Fitting a nanobody to a VOC domain-containing protein

A surface that mixes oily and polar groups poses a chemical problem: a binder gains by covering the first kind, but pays for taking water from the second unless it offers hydrogen bonds in return. The site here is such a mixture, spread over strands and loops of a VOC domain-containing protein from Actinomycetota. The binder is a 115-residue nanobody. All the structures and changes in binding that follow come from computation, and none is measured.

Target sequence: MTVQHVLAVVPVSDLENAREWYSRLFDRDPDNNPMPTLVEWQVLAGAWVQVFVDPERAGYAQVNLAVDDLDAAVADVAGRGVEVGETADANKGVRLAPIADPDGNVITLIGGFRPVYDEGR

Starting nanobody: QVQLVESGGGLVQAGGSLRLSCAASGFSVRYYEMAWYRQAPGKEREWVAAIGVNPSLTKYADSVKGRFTISRDNAKNTVYLQMNSLKPEDTAVYYCYVDLLDDYWGQGTQVTVSA

Backbone model:
Amino acid sequence: MTVQHVLAVVPVSDLENAREWYSRLFDRDPDNNPMPTLVEWQVLAGAWVQVFVDPERAGYAQVNLAVDDLDAAVADVAGRGVEVGETADANKGVRLAPIADPDGNVITLIGGFRPVYDEGR
Amino acid sequence: QVQLVESGGGLVQAGGSLRLSCAASGFSVRYYEMAWYRQAPGKEREWVAAIGVNPSLTKYADSVKGRFTISRDNAKNTVYLQMNSLKPEDTAVYYCYVDLLDDYWGQGTQVTVSA
């Protein structure tokens, strides 16, 4: 099996409400609208966030987005009118800034994320 | 700084009830799955119950279904475990738990159920 893309699906109850909200979160319009019920943003090469109408599952997704400067990202997102929850300071300098979309899906901005963790060092 | 503080443990007779509380600080419980574990002497720590970001999403170990109820109060940043119809085999230290990309445990609260 050769994976070429990873697509995180975020179920929502109302596409236009969610489109507007996620456009503020990402500070741009969706990159694609493949179906009337689906919009998507490419968050990096080979990785996508898909916002999909599924009222039964709306609010149940959790997506983590690791960023290089958490304080700047939080300030930018908040400045666009998106409420950002209290930042949690986890071990080893990892920080978590949670955001709830209108349906209750949680998008967490992560600062200090490392692809390899060394316990203690 | 992330901290979990359990309270509400104690000694109770079989068939009795206790309500455990987990007061959280350094993060908002609203955004995370929260759980209770327990550990009896000489045994491995075992999962008891979990509550999702959506508070209607609750899960229980088979040994406690129908007797225990997990809940949360986001305004108080607190998670609860209501324990009814307690049995001697429920005797353990009970721990509150959250996964914030690392494991965070409270100090635990002792529950002792006498025959």

Residues are numbered sequentially along each chain, not by an antibody scheme. The nanobody approaches the target with three loops, CDR1, CDR2 and CDR3. Each variant is compared with the parent sequence, meaning the best design so far, and edits are always made in the binder.

1. Tyr32, in CDR1, rests against the target's Pro98. What is the predicted net effect on binding of changing Tyr32 to Trp? A net loss, and the parent sequence stays. The variant has no reliable modelled pose, so its contacts are unknown. Aromatic rings pair well with proline, but the larger double ring may be hard to accommodate here.

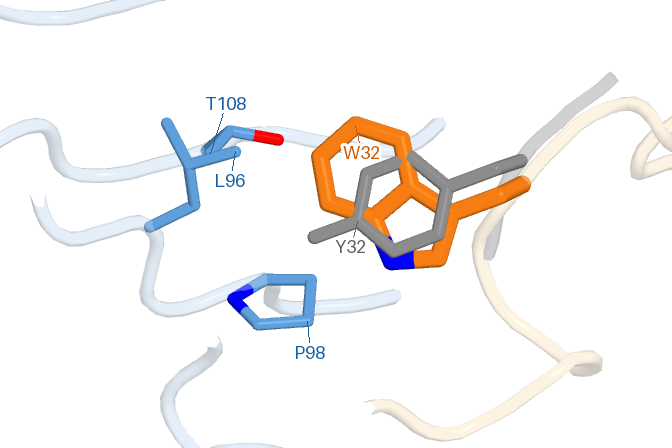
Tyr32 to Trp near the target's Leu96, Pro98 and Thr108, with the old side chain gray, the new one orange and target residues blue. The close-ups each come from a single predicted structure, whose polar contacts are dashed; the discussion ignores those that don't recur across predictions.

2. Leu57 in CDR2 lies against the target's Tyr60, and Leu101 in CDR3 against its Leu96 and Ile110. Is changing Leu57 to Asp together with Leu101 to Lys expected to be beneficial, detrimental or neutral? Strongly detrimental, so neither edit is kept. No convincing pose emerges. Both edits put a charge where a hydrocarbon met the target, which probably makes shedding water costly, though their effects cannot be separated.

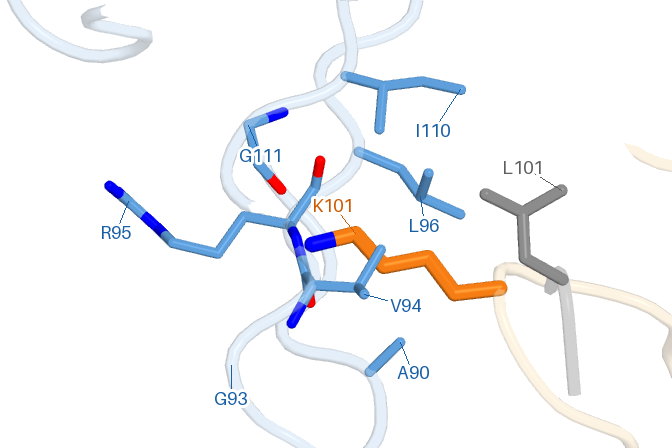
Leu101 to Lys, with the target's Val94, Leu96 and Ile110.

3. Phe27, in CDR1, only grazes the target's Glu86 and Ala88. Does Phe27 to Pro strengthen predicted binding? No, it becomes much weaker, and the edit is dropped. The model cannot place this variant with confidence. Such faint contacts do not explain the loss; proline restricts the backbone and removes a ring that may support the loop.

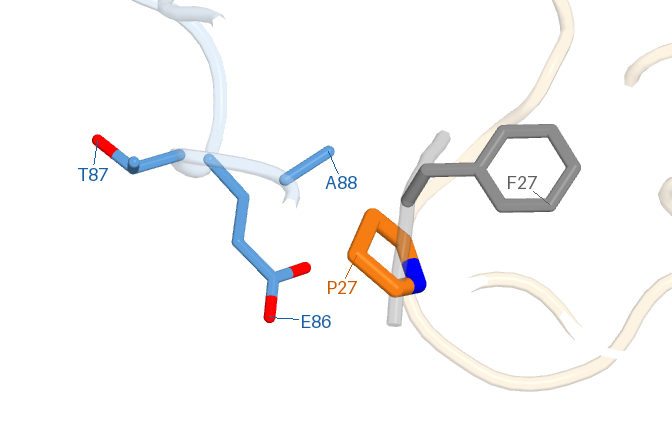
Phe27 to Pro, with the target's Glu86, Thr87 and Ala88.

4. Does Tyr32 to Leu, which replaces the CDR1 ring lying on the target's Pro98, compromise predicted binding? Yes, severely, and Tyr32 stays. There is no dependable pose to inspect. Since leucine and tryptophan both fall short, being hydrophobic seems insufficient: the position may need a flat ring of about tyrosine's size.

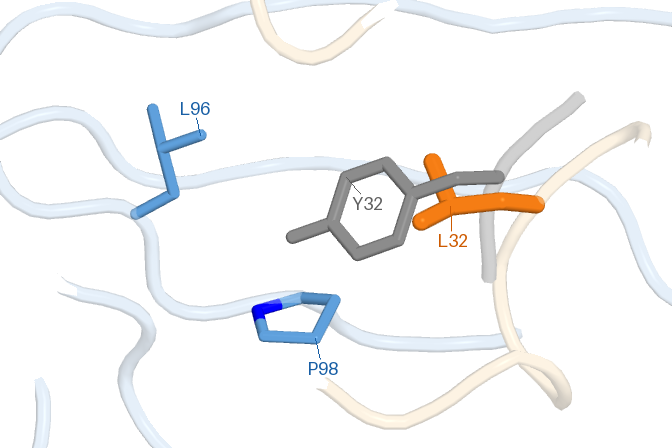
Tyr32 to Leu, with the target's Leu96 and Pro98.

5. Phe27 to Trp enlarges the CDR1 ring that brushes the target's Glu86 and Ala88. Relative to the parent sequence, is this variant predicted to be a tighter or a looser binder? Looser, so it is set aside. Its placement on the target is uncertain. As with proline, the cause may lie in the shape of the binder's own loop, which phenylalanine could be helping to set.

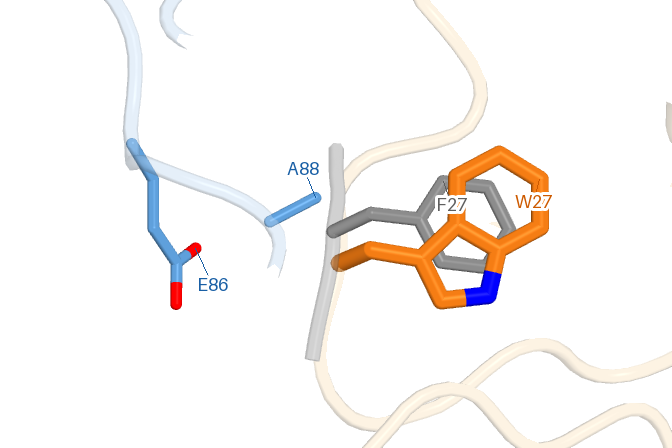
Phe27 to Trp, with the target's Glu86 and Ala88.

6. Tyr31, in CDR1, covers the target's Gly85, Pro98 and Ala100. What net effect on binding is expected from Tyr31 to Asp? A large net loss, which leaves the parent sequence in place. No trustworthy pose is found. Those three target residues offer little side-chain bulk and no charge, so a broad ring probably covers them far better than a short carboxylate can.

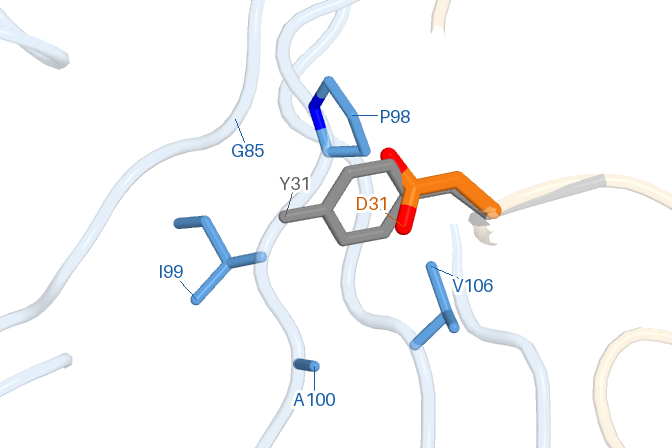
Tyr31 to Asp, with the target's Gly85, Pro98, Ala100 and Val106.

7. Ser28, in CDR1, makes a hydrogen bond to the target's Glu86. Would the prediction class Ser28 to Ala as beneficial, detrimental or neutral? Neutral, and the parent sequence keeps its serine. Alanine loses the bond and only just reaches Glu86. The bond is probably worth little, as often happens when water can satisfy both partners equally well.

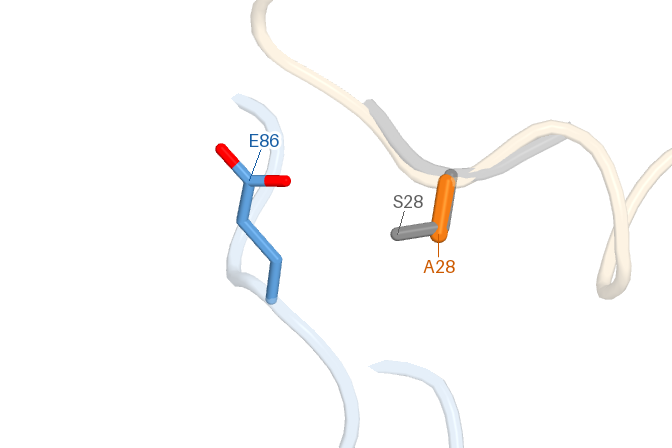
Ser28 to Ala, with the target's Glu86.

8. Tyr104, in CDR3, packs against the target's Ala90 and Asn91 and hydrogen-bonds to Asn91, including its backbone. Does Tyr104 to Asn strengthen computed binding? No, it stays about the same, and the edit is not adopted. Asn104 makes no persistent contact with the target. The tyrosine's interactions therefore seem to bring little net benefit, however convincing they look in a structure.

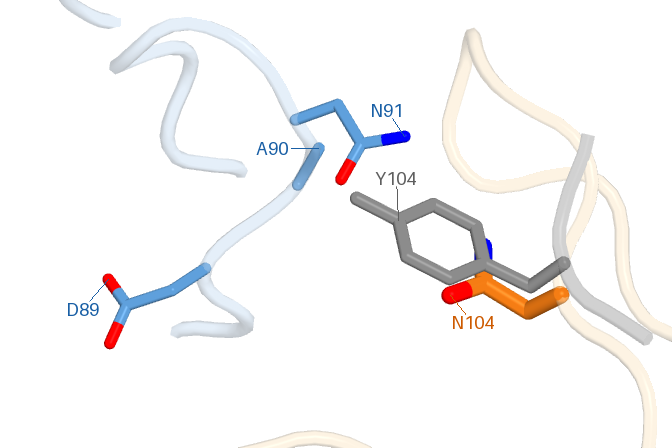
Tyr104 to Asn, with the target's Asp89, Ala90 and Asn91.

9. In CDR1, Ser28 bonds to the target's Glu86, while Tyr31 spans its Gly85, Pro98 and Ala100. Does combining Ser28 to Thr with Tyr31 to Ala compromise modelled binding? Yes, badly, and both edits are discarded. The complex has no well-defined pose. Losing the ring is the likelier cause, since position 28 tolerates alanine and position 31 fares poorly as aspartate, but this pair does not isolate it.

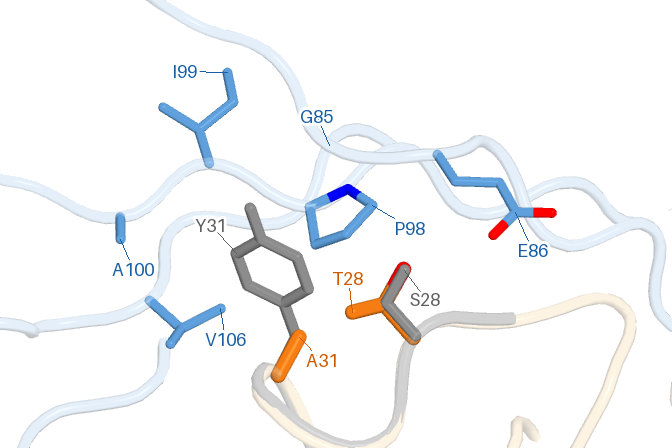
Tyr31 to Ala and Ser28 to Thr, with the target's Gly85, Glu86, Pro98 and Ala100.

10. Gly26, in CDR1, skims the target from Glu86 to Asp89, and Asn54, in CDR2, leans on its Tyr60. With Gly26 to Ser and Asn54 to Ser, is the expected binding tighter or looser? Looser, so the parent sequence stands. The pose is too uncertain to read. Serine could disfavor a backbone shape open to glycine, or offer Tyr60 less surface than asparagine does; either or both may matter.

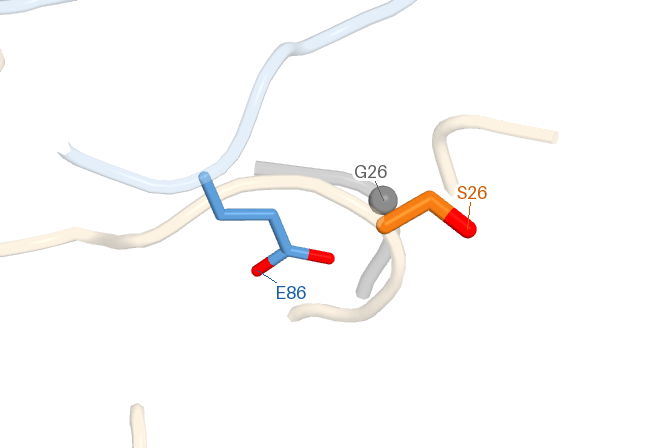
Gly26 to Ser, with the target's Glu86.

11. Leu57 in CDR2 meets the target's Tyr60, and Leu101 in CDR3 meets its Leu96 and Ile110. What is the computed net effect of Leu57 to Met with Leu101 to Trp? A net gain in binding, and this variant becomes the parent sequence. Met57 still lies on Tyr60. Trp101 packs against the target's Val94, Ile110, Phe113 and Tyr117 and hydrogen-bonds to Tyr117, while the binder's Val53 loses its packing on the target's Val106. Tryptophan plausibly suits this patch by combining a wide nonpolar face with a hydrogen-bond donor, although methionine may share the credit.

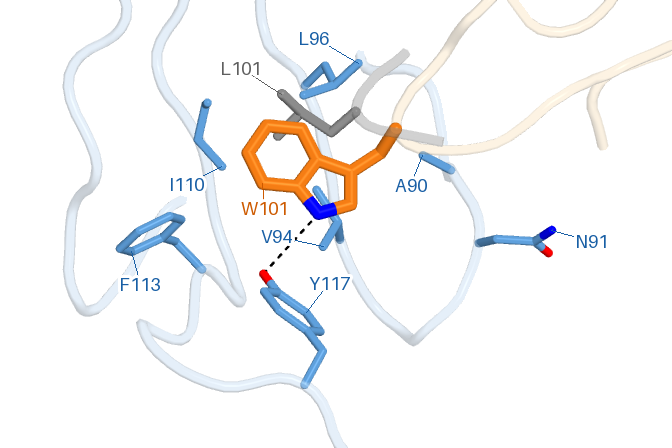
Leu101 to Trp, with the target's Val94, Leu96, Ile110, Phe113 and Tyr117.

12. Ser56, in CDR2, scarcely reaches the target's Tyr60, and Leu100, in CDR3, sits against its Leu96. Is Ser56 to Met with Leu100 to Lys predicted to be beneficial, detrimental or neutral? Very detrimental, and neither edit goes forward. No pose can be assigned confidently. A charged lysine beside the target's leucine is a plausible liability, but the added bulk at position 56 could also contribute.

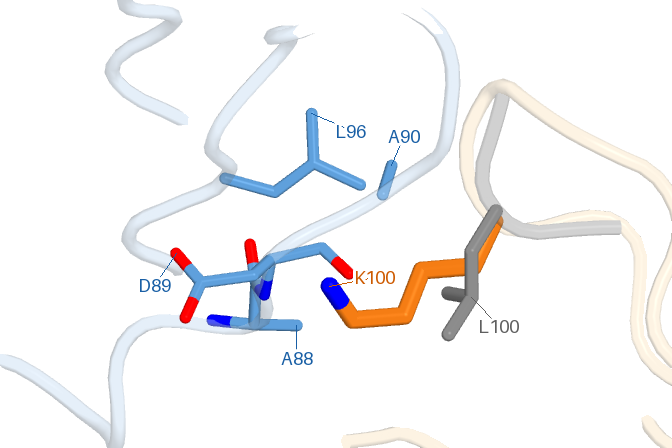
Leu100 to Lys, with the target's Ala88, Asp89, Ala90 and Leu96.

13. Val53, in CDR2, now makes only glancing contact with the target's Gln62 and Val106. Does Val53 to Trp strengthen predicted binding? Yes, and the edit joins the parent sequence. Trp53 lies against the target's Tyr60, Ala61, Gln62 and Val106 and hydrogen-bonds to the backbone of Gly59. Nearby, the binder's Ser56 gains a hydrogen bond to Tyr60 as Asn54 loses one. The large ring appears to fill space that valine leaves open, with its NH finding a polar partner.

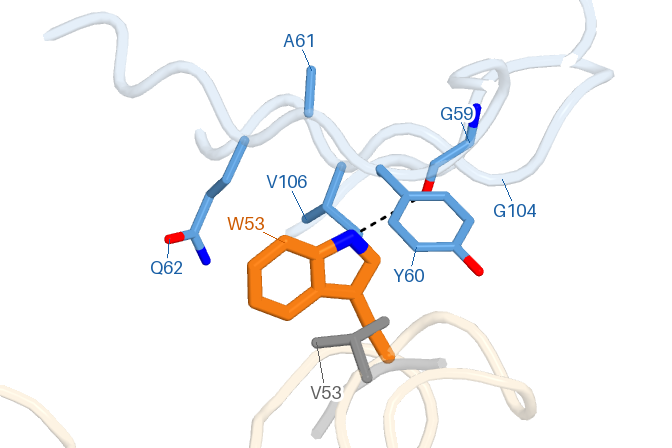
Val53 to Trp, with the target's Gly59, Tyr60, Ala61, Gln62 and Val106.

14. Trp101, in CDR3, contacts the target's Val94, Ile110 and Phe113 and bonds to its Tyr117. Does Trp101 to Gly compromise expected binding? Yes, heavily, so tryptophan is retained. The variant cannot be positioned reliably. Glycine removes the whole side chain and makes the loop more flexible, and either change could undermine this part of the interface.

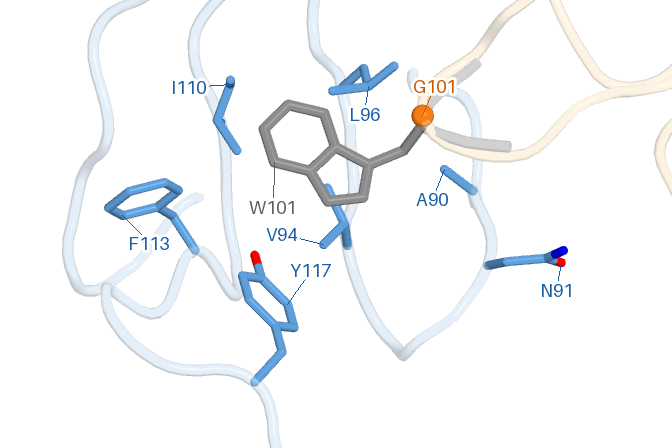
Trp101 to Gly, with the target's Val94, Ile110, Phe113 and Tyr117.

15. Ser56, in CDR2, hydrogen-bonds to the target's Tyr60. Is the Ser56 to Thr variant modelled as a tighter or a looser binder? Neither; its predicted affinity roughly matches that of the parent sequence, which is kept. Thr56 also bonds to Tyr60. Both residues carry a hydroxyl, and the extra methyl group seems to make little difference.

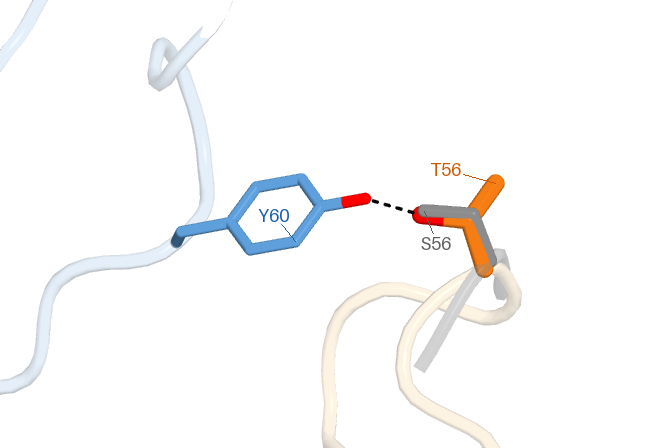
Ser56 to Thr, with the target's Tyr60.

16. Trp101 to Ser puts a small hydroxyl side chain in place of the CDR3 ring that touches the target's Val94, Ile110, Phe113 and Tyr117. What is the predicted net effect on binding? A large net loss, and Trp101 stays. No credible pose results. Serine is less flexible than glycine and can hydrogen-bond, yet it also fares badly, which suggests that broad nonpolar coverage is what matters here.

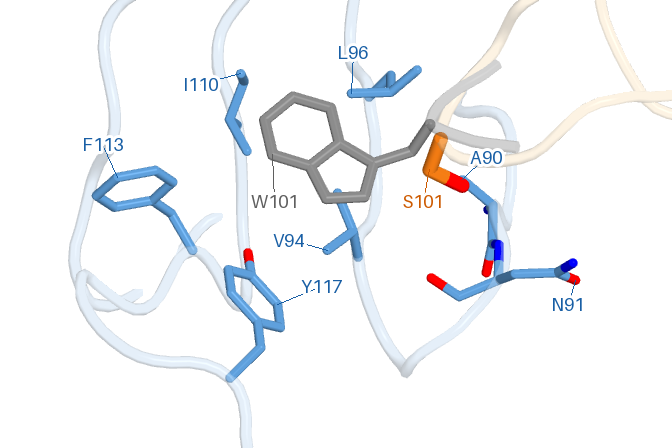
Trp101 to Ser, with the target's Val94, Ile110, Phe113 and Tyr117.

17. In the current parent sequence, Tyr104 of CDR3 hydrogen-bonds to the backbone of the target's Asn91. Is Tyr104 to Leu computed to be beneficial, detrimental or neutral? Beneficial, and it is carried forward. Leu104 has no lasting target contact, but its neighbors rearrange. The binder's Leu100 trades packing on the target's Leu96 for Ala90 and gains backbone hydrogen bonds with Asn91, while the binder's Asp102 loses a bond to Asn91. The gain may come from CDR3 settling differently against this strand. Asparagine brings no such gain in an earlier parent sequence, so simply removing the ring may not be enough.

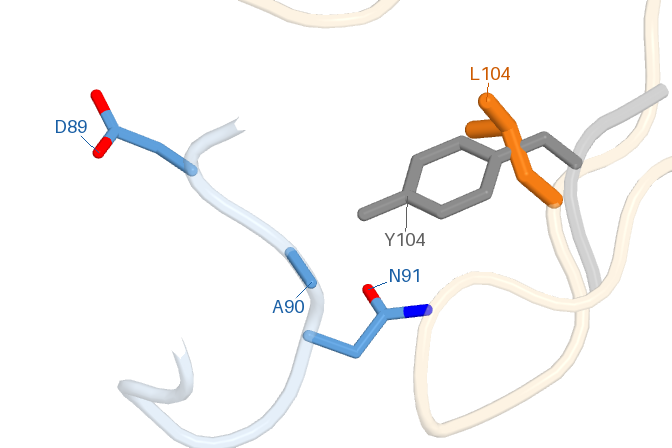
Tyr104 to Leu, with the target's Asp89, Ala90 and Asn91.

18. In CDR1, Phe27 lightly touches the target's Glu86 and Ala88, and Tyr32 rests on its Pro98. Does Phe27 to Tyr with Tyr32 to Val strengthen modelled binding? No, it becomes far weaker, and the pair is rejected. Tyr27 does pack against the target's Ala88, Leu96 and Pro98, but Val32 has no stable contact, and the binder's Leu100 loses its packing on the target's Ala90. The new contacts may fail to make up for losing Tyr32, which would agree with the leucine result there, though neither edit is tested alone.

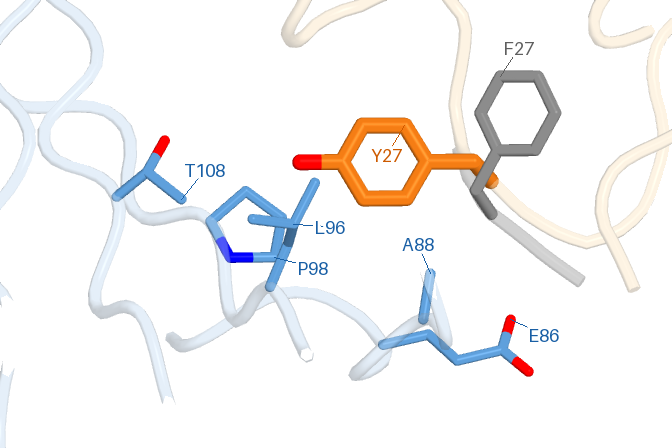
Phe27 to Tyr, with the target's Glu86, Ala88, Leu96 and Pro98.

19. Tyr31, in CDR1, now extends across the target's Gly85, Pro98, Ile99, Ala100 and Val106. Does Tyr31 to Gln compromise predicted binding? Yes, greatly, and the parent sequence is unchanged. The model settles on no reliable pose. Glutamine is uncharged and fairly long, so charge and shortness alone are unlikely to explain the losses at this position. Aspartate, alanine and glutamine all lack the flat ring that this patch seems to need.

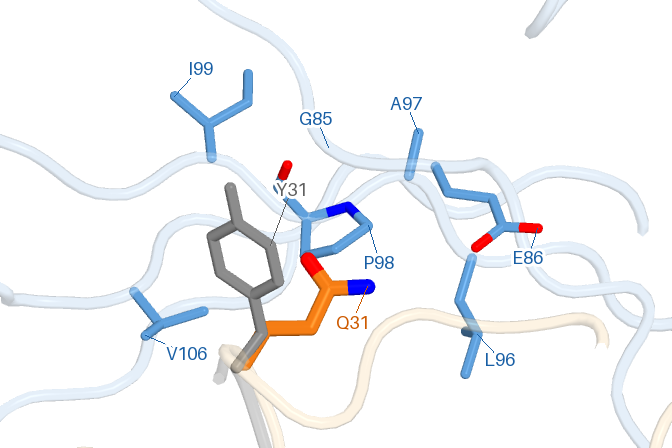
Tyr31 to Gln, with the target's Gly85, Pro98, Ile99 and Val106.

The best design overall is variant 17, which carries Val53 to Trp, Leu57 to Met, Leu101 to Trp and Tyr104 to Leu. It is predicted to bind far better than the starting nanobody, and its interface is modelled with confidence.

Final nanobody: QVQLVESGGGLVQAGGSLRLSCAASGFSVRYYEMAWYRQAPGKEREWVAAIGWNPSMTKYADSVKGRFTISRDNAKNTVYLQMNSLKPEDTAVYYCYVDLWDDLWGQGTQVTVSA

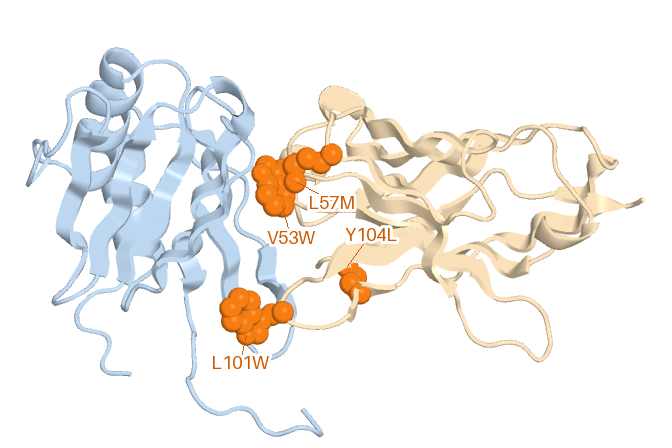
The whole final complex, with the target pale blue, the binder pale orange and the side chains that differ from the start as orange spheres.

The predictions favor aromatic side chains on three patches of this target. In CDR1, Tyr31 and Tyr32 cover the surface around the target's Pro98. In CDR2, Trp53 reaches the target's Tyr60, Ala61, Gln62 and Val106 and bonds to the Gly59 backbone. In CDR3, Trp101 covers the target's Val94, Leu96, Ile110, Phe113 and Tyr117. Both tryptophans pair their packing with a hydrogen bond.

Around these anchors, the favored design surrounds the target's Tyr60 with Asn54, Met57 and a small hydroxyl residue at 56, where serine and threonine serve about equally. The binder's Leu100 packs on the target's Ala90, the backbones of Leu100, Asp102 and Asp103 bond to its Asn91, and Asp102 forms a salt bridge with its Lys92. Leucine is preferred at binder position 104 despite making no steady contact, while the hydroxyl at 28 appears dispensable.

The predictions argue against small or polar replacements at 31 and 101, and against exchanging Tyr32 for either an aliphatic side chain or a larger ring. Phe27 is better left alone than changed to proline or tryptophan. Charges at 57, 100 and 101 also look unfavorable, although each appears only in a paired edit. Added bulk is favored where the target has surface left to cover, and is no general remedy elsewhere.